# Shaping a minibinder for a CoA-binding domain protein

The starting design is a helical minibinder of 88 residues that rests against its target, a CoA-binding domain protein, mainly through helices 3 and 4.

Starting design: NRRARRLLRRVLRLLPSERARRFVRRNFDELVRVFRRQGGASERELLTRRFVRQLALRLWASYLVEKGDDDDNDEEDEIFRAFFRRVQ

Target: MRDIEKILNSMQNIAIVGLSPSQTKPSHFVSKYLQDLGYKVYPIYPKEDFILSEKVYRNLKEIPFEIDTVVMFRKADFANKLFEDLLIKKIKNFWMQLGIINNEIMQKCQKYGINCVQDCCIKIELQKKENYD

Predicted starting complex, target first:
């Protein structure tokens, strides 16, 4: 089973790194789509107290709940800074959104058994899955 | 080469601003190389409308990531949102 399929079949509690409060930003409208489908969304952003009616956290470690999936909308090199936190929080799935490529982190995730996707839109992939179901 | 220039020209027509077009021109060879490495495309597929639109979406997303959240352009973002819905 490909990592895309593994993530889509297992994700439930999703931290969104770089979830903008602006409705026109991809990070916002993709996250709203996930929320509308019933996924639990945890925004990570440097500003705001609430985004999409959810409490905003400043980093992954600050979230006091179990997180299975991290979706990232920030520049590729942020994934290097984030990787240690993925291990500490025991994250199972790491998804770098469309336009974000970090081959070093893809290799590290594979080595540590983290399902990992890059340069791919999770909304588009969910829509493809719905069309087959 | 000739196919690469044609592909670039078609992608540029889909972009919403000169700033986005300049970014794509400067980074085209690298971004296309990475895109092909991930998905692999035959030469036959490179000029299809579907491939051109998918490539344009990915290159536009790369531009938006590089631009960042602090660079405020609501019109450009609205055009991207509309384009994103159409590429499906």

Binder helix 3 covers target L98, G99 and I100, with helix 2 alongside at target I101. The loop after helix 3 reaches target Y45, and helix 4 runs from target T24 and K25 past F29 to K123 and I124. Below, residues belong to the binder unless marked as the target's. Every structure and every gain, loss or lack of change is a computational estimate, not a measurement.

## Helices 3 and 4 and the loop between them

Q: What does A61T do in helix 3?

A: It is predicted to be damaging. A61 lies against target L98, and with threonine the binder has no reliable placement. A branched side chain may be too bulky here.

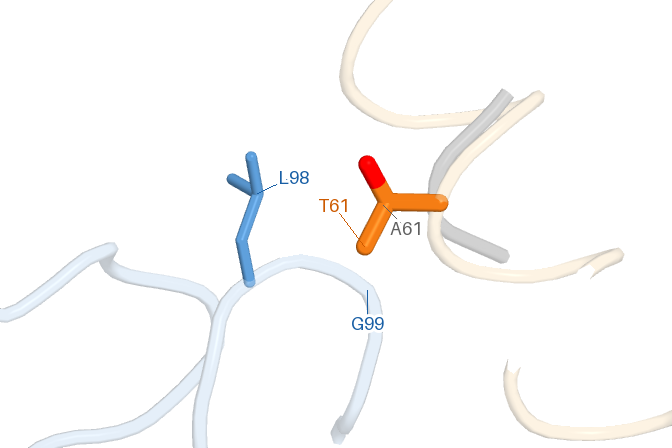
A61T, with the old side chain in gray, the new in orange, and target L98 and G99 in blue. Dashes in these pictures mark polar contacts in a single prediction; the description keeps to bonds found in a majority of the models.

Q: How does S62A/E78Q/R81A, spanning helices 3 and 4, fare?

A: Computed binding holds level. The new side chains still meet target G99, T24 and F29, respectively, suggesting that these contacts do not need the original hydroxyl or charges. The mutations are not kept.

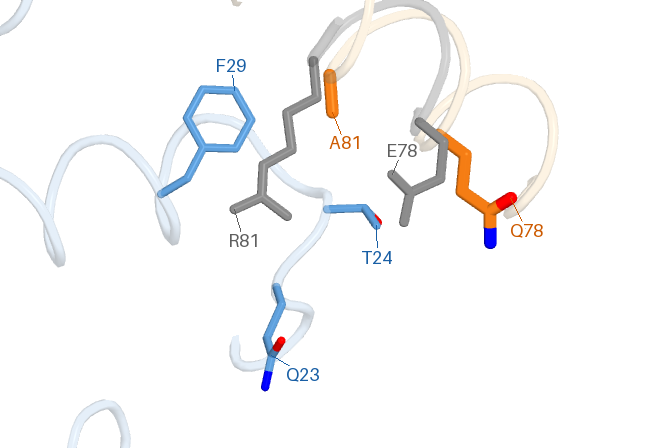
R81A and E78Q beside target Q23, T24 and F29.

Q: What about E66Y in helix 3?

A: This variant underperforms in silico. E66 only grazes target K75, yet tyrosine leaves the binding mode uncertain. So light a contact does not readily explain the loss.

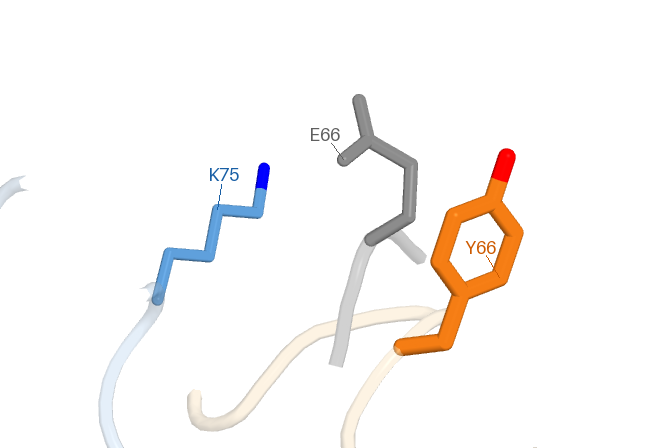
E66Y near target K75.

Q: What happens with R81A alone?

A: It is predicted to be tolerated, though it is not carried forward. Arginine rests on target F29, whereas alanine just brushes that ring and target T24. F80 also loses target F29 and F84 loses target K123, at no evident cost.

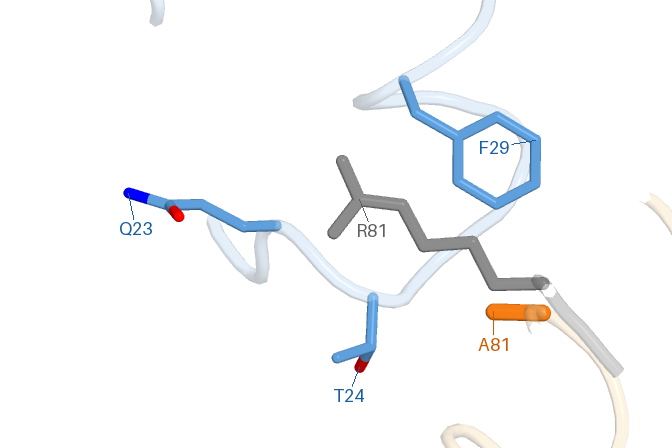
R81A with target Q23, T24 and F29.

Q: Does E78A in helix 4 make a difference?

A: The predicted effect is neutral, and the working design stays as it is. Alanine gives up the contact with target T24, while R58 gains one with target D119. The glutamate appears dispensable.

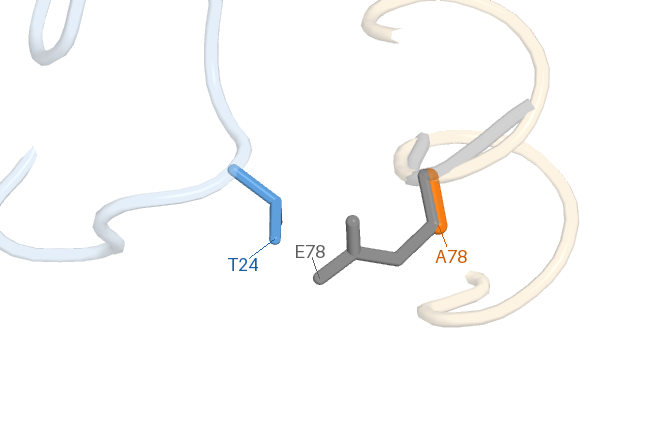
E78A next to target T24.

Q: How does R81W compare?

A: Computed binding goes down. Tryptophan could in principle stack on target F29, arginine's partner, but no dependable complex emerges. Since alanine is tolerated, the rigid bulk may be the difficulty.

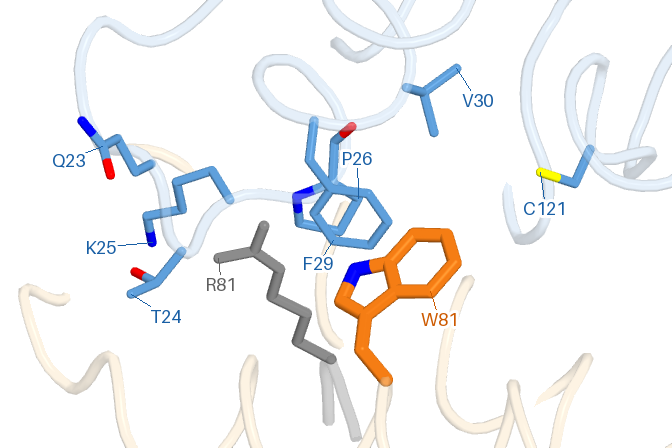
R81W among target T24, P26, F29 and C121.

Q: What follows from D69N in the loop?

A: The predicted effect is negative. D69 hydrogen-bonds to target Y45, and the asparagine variant cannot be placed with confidence. The side chains are similar in shape, which points to a role for the carboxylate.

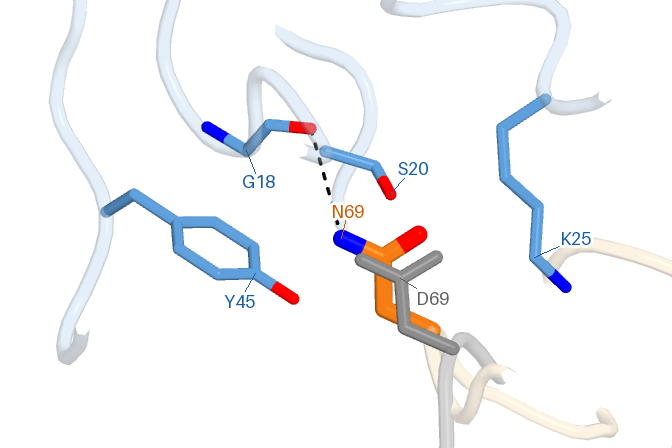
D69N with target K25 and Y45.

Q: What does R58I/G68I/Q88V do?

A: It underperforms in silico. Beforehand, R58 in helix 3 lies on target L98, loop residue G68 skims target K25, and terminal Q88 meets target I124. Afterward the arrangement is unresolved, and the loss cannot be assigned to one mutation.

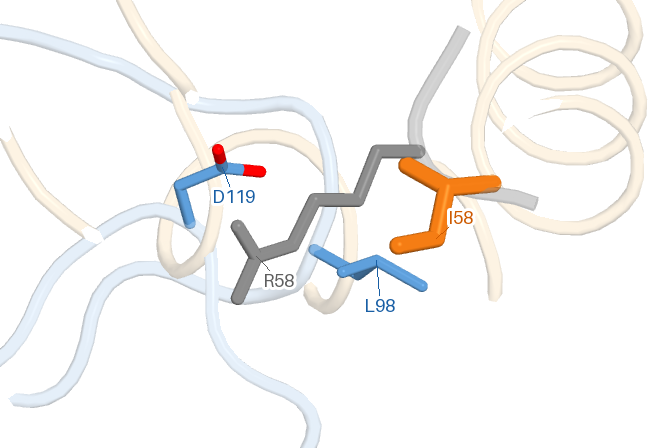
R58I, overlaid on the earlier design's pose, with target L98 and D119.

Q: How does helix 3 respond to A61R?

A: The mutation is predicted to be damaging. Alanine's fit against target L98 gives way to an uncertain complex. As with threonine, the likely cause is lack of room.

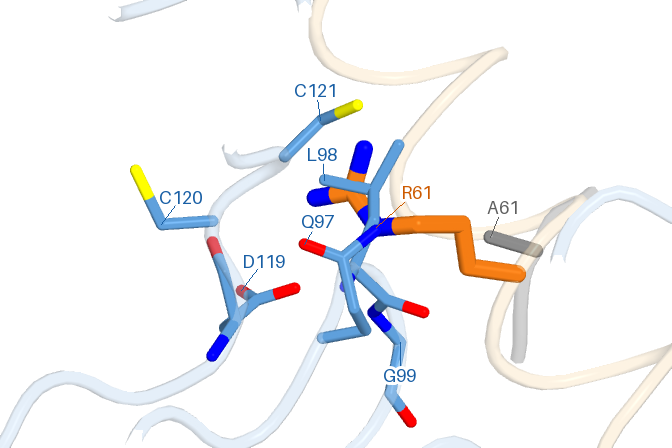
A61R, superimposed on the earlier design's pose, near target L98, G99 and D119.

Q: And R58T, in the same helix?

A: Computed binding falls, with no well-defined docking. Threonine probably cannot reach across target L98 as arginine does, and it offers no positive charge to nearby target D119. The working design is still the starting sequence.

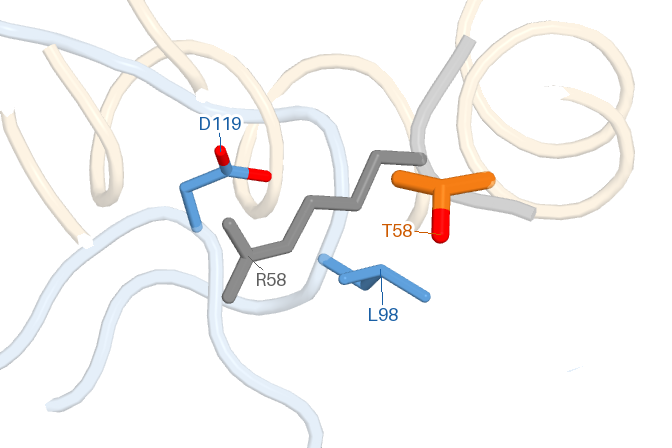
R58T, laid onto the earlier design's pose, with target L98 and D119.

## Helix 2 beside target G99 and I101

Q: What is the effect of L31R?

A: Computed binding goes up sharply, and this variant becomes the working design. Leucine has no lasting target contact, whereas arginine hydrogen-bonds to the backbone of target G99 and lies against target I101. R58 also picks up target D119. A side chain able to donate a hydrogen bond seems to suit this stretch of exposed backbone.

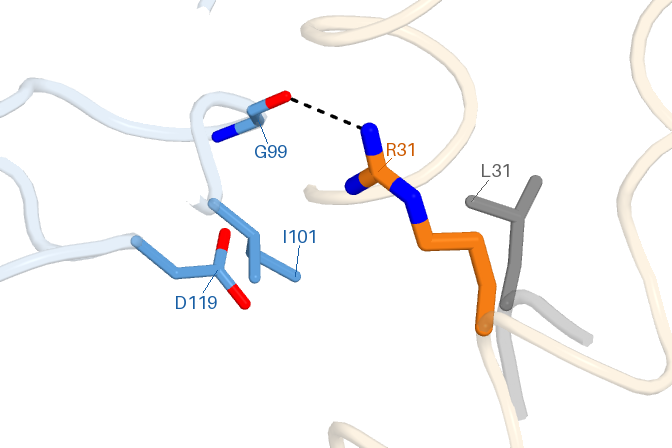
L31R with target G99, I101 and D119.

## From helix 3 through helix 4

Q: How does V65I/D77N/R85E perform?

A: It is predicted to be advantageous, and all three mutations are kept. The larger I65 retains target K75 and I100 and adds target R74. N77 trades a salt bridge with target K25 for a hydrogen bond to target T24. E85 pairs with target K123, where R85 had no stable partner. Their individual contributions are unknown.

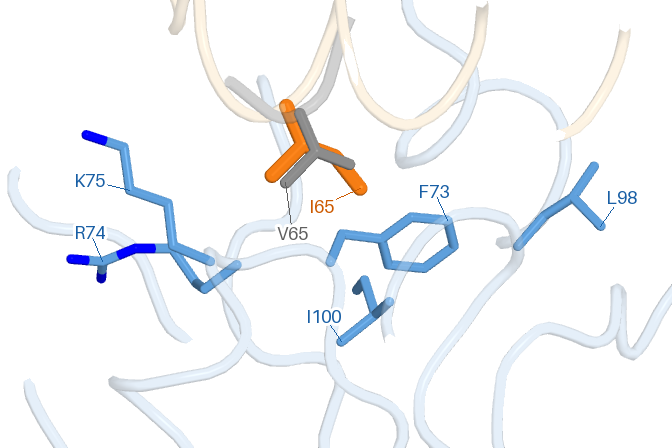
V65I among target F73, R74, K75 and I100.

Q: What comes of R58H/D69Q/R81H?

A: It underperforms the working design in silico. H58 has a hydrogen bond to target D119 in place of a salt bridge. Q69 loses the salt bridge to target K25 and the hydrogen bond to target Y45, though it makes a backbone hydrogen bond with the former and touches target Y45 and R74. H81 stays on target F29. The lost charge pairs are a plausible cause, but other contacts shift too, including loss of the hydrogen bond from N77 to target T24.

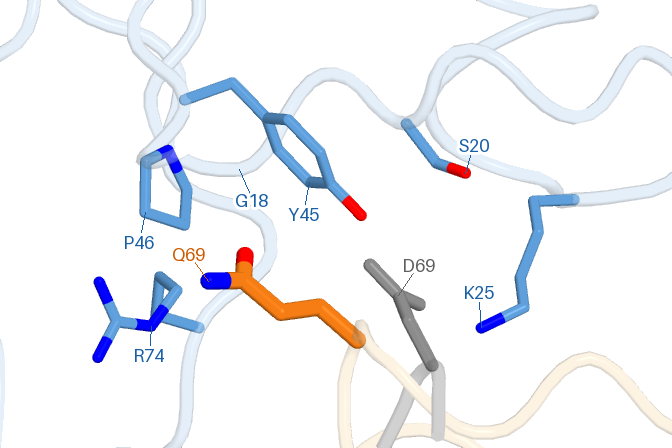
D69Q with target K25, Y45 and R74.

## Around target I101, F29 and K25

Q: What does R31H do in helix 2?

A: The predicted effect is positive, and H31 joins the working design. Arginine, at this stage, offers only its hydrogen bond to the backbone of target G99. Histidine instead nestles against target G99 and I101, and E30 now reaches target I101 too. The compact ring's fit may outweigh the lost bond.

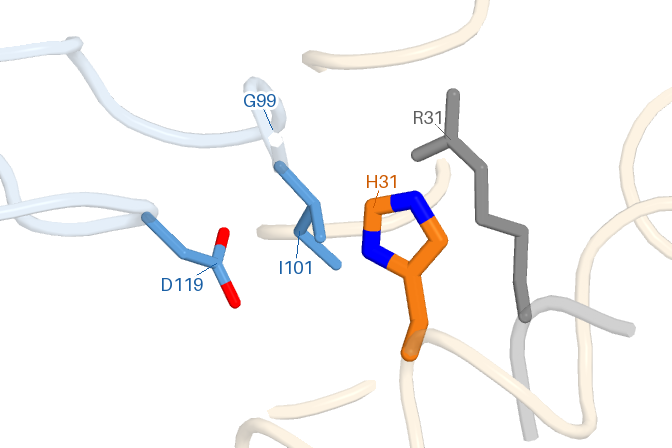
R31H beside target G99, I101 and D119.

Q: What about reversing a charge in helix 4 with R81E?

A: Computed binding drops steeply. R81 sits near the like charge of target K123, so glutamate might seem attractive. Both side chains contact target F29, however, and the only contact lost is between I65 and target F73. The contacts do not explain so large an effect.

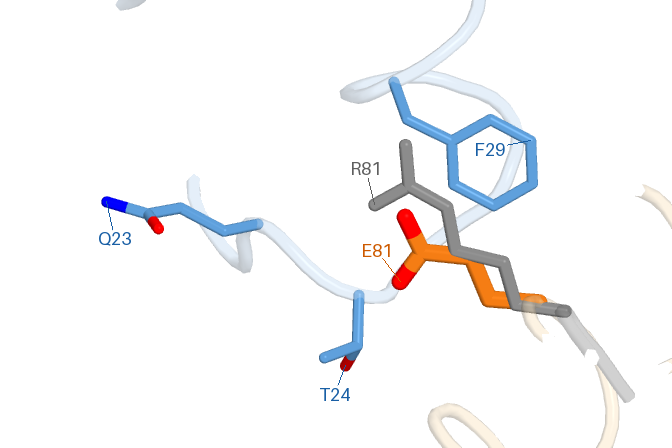
R81E with target Q23, T24 and F29.

Q: How does R58H/D72Y/D74H fare?

A: It is predicted to be severely damaging. In the working design, R58 forms a salt bridge with target D119, loop residue D72 forms another with target K25, and D74 in helix 4 hydrogen-bonds to target T24. The variant finds no trustworthy position, perhaps because these charged groups are removed together.

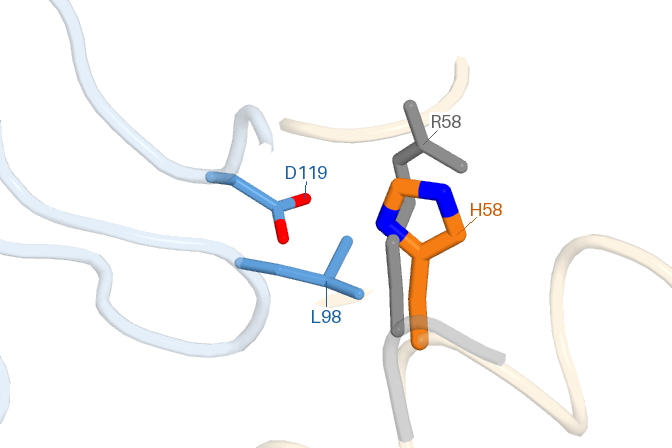
R58H near target L98 and D119.

Q: What happens with E30M/I65F/D69G?

A: The predicted effect is strongly negative. M30 still meets target I101, and F65 exchanges target K75 for R74. G69 forfeits the salt bridge to target K25 and the hydrogen bond to target Y45. D72 also loses its packing against target K25, while Q38 gains target Q118. A loosened loop would fit the D69N result, although the other mutations may contribute.

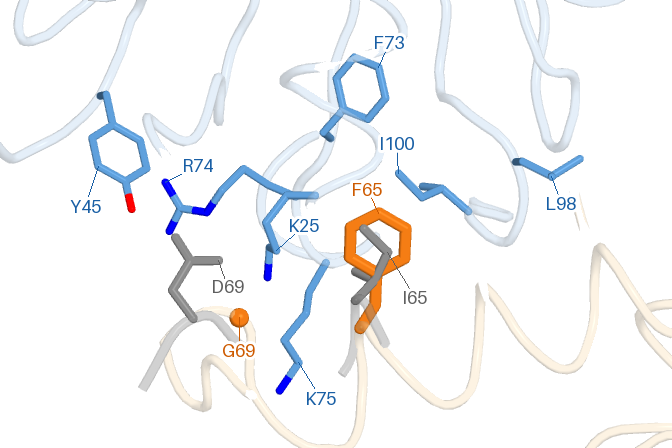
I65F and D69G with target K25, Y45, F73, R74, K75 and I100.

Q: How does H31Y in helix 2 compare?

A: It underperforms in silico by a wide margin. Tyrosine keeps target I101 and adds a hydrogen bond to target D119, but it leaves target G99, and E30 slips off target I101. The longer ring probably cannot sit as snugly as histidine.

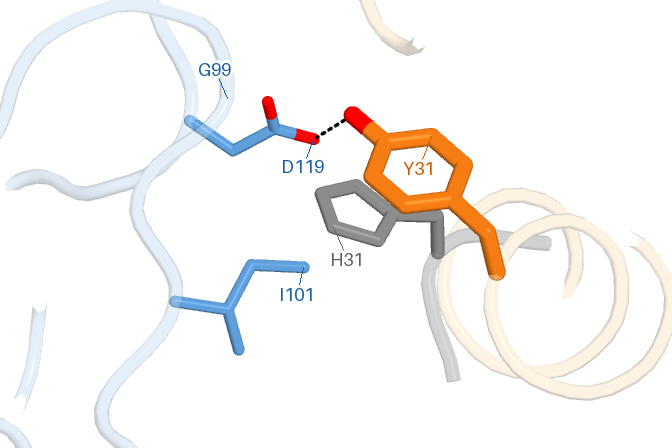
H31Y with target G99, I101 and D119.

## The whole interface

The best design carries L31H/V65I/D77N/R85E. It is predicted to bind far better than the start, with a confidently modelled interface.

Final design: NRRARRLLRRVLRLLPSERARRFVRRNFDEHVRVFRRQGGASERELLTRRFVRQLALRLWASYLIEKGDDDDNDEENEIFRAFFERVQ

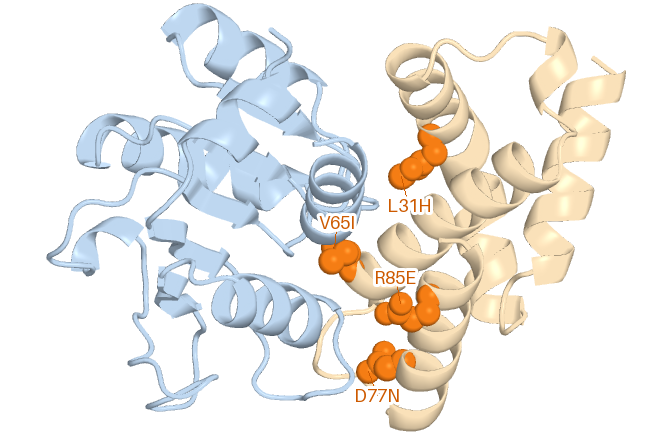
The final complex, with the target in pale blue, the binder in pale orange, and side chains that differ from the start as orange spheres.

Along target L98 to I101, the predictions favor a close fit: histidine at binder position 31, ahead of arginine and well ahead of leucine or tyrosine, and a small alanine at 61. They favor arginine at 58, long enough to cover target L98 and pair with target D119. In the loop they prefer aspartate at 69, facing target K25 and Y45.

I65, N77 and E85 are favored as a set, supplying nonpolar packing near target I100, a hydrogen bond to target T24 and a countercharge for target K123. D72 and D74 look worth keeping, though neither is tested alone. V34, L57, F80 and F84 add modelled hydrophobic contacts but are never varied.

Position 78 appears permissive, and 81 accepts alanine in the starting design. The predictions argue against tryptophan or glutamate at 81, tyrosine at 31 or 66, larger residues at 61, and giving up the charged side chains at 58 and 69.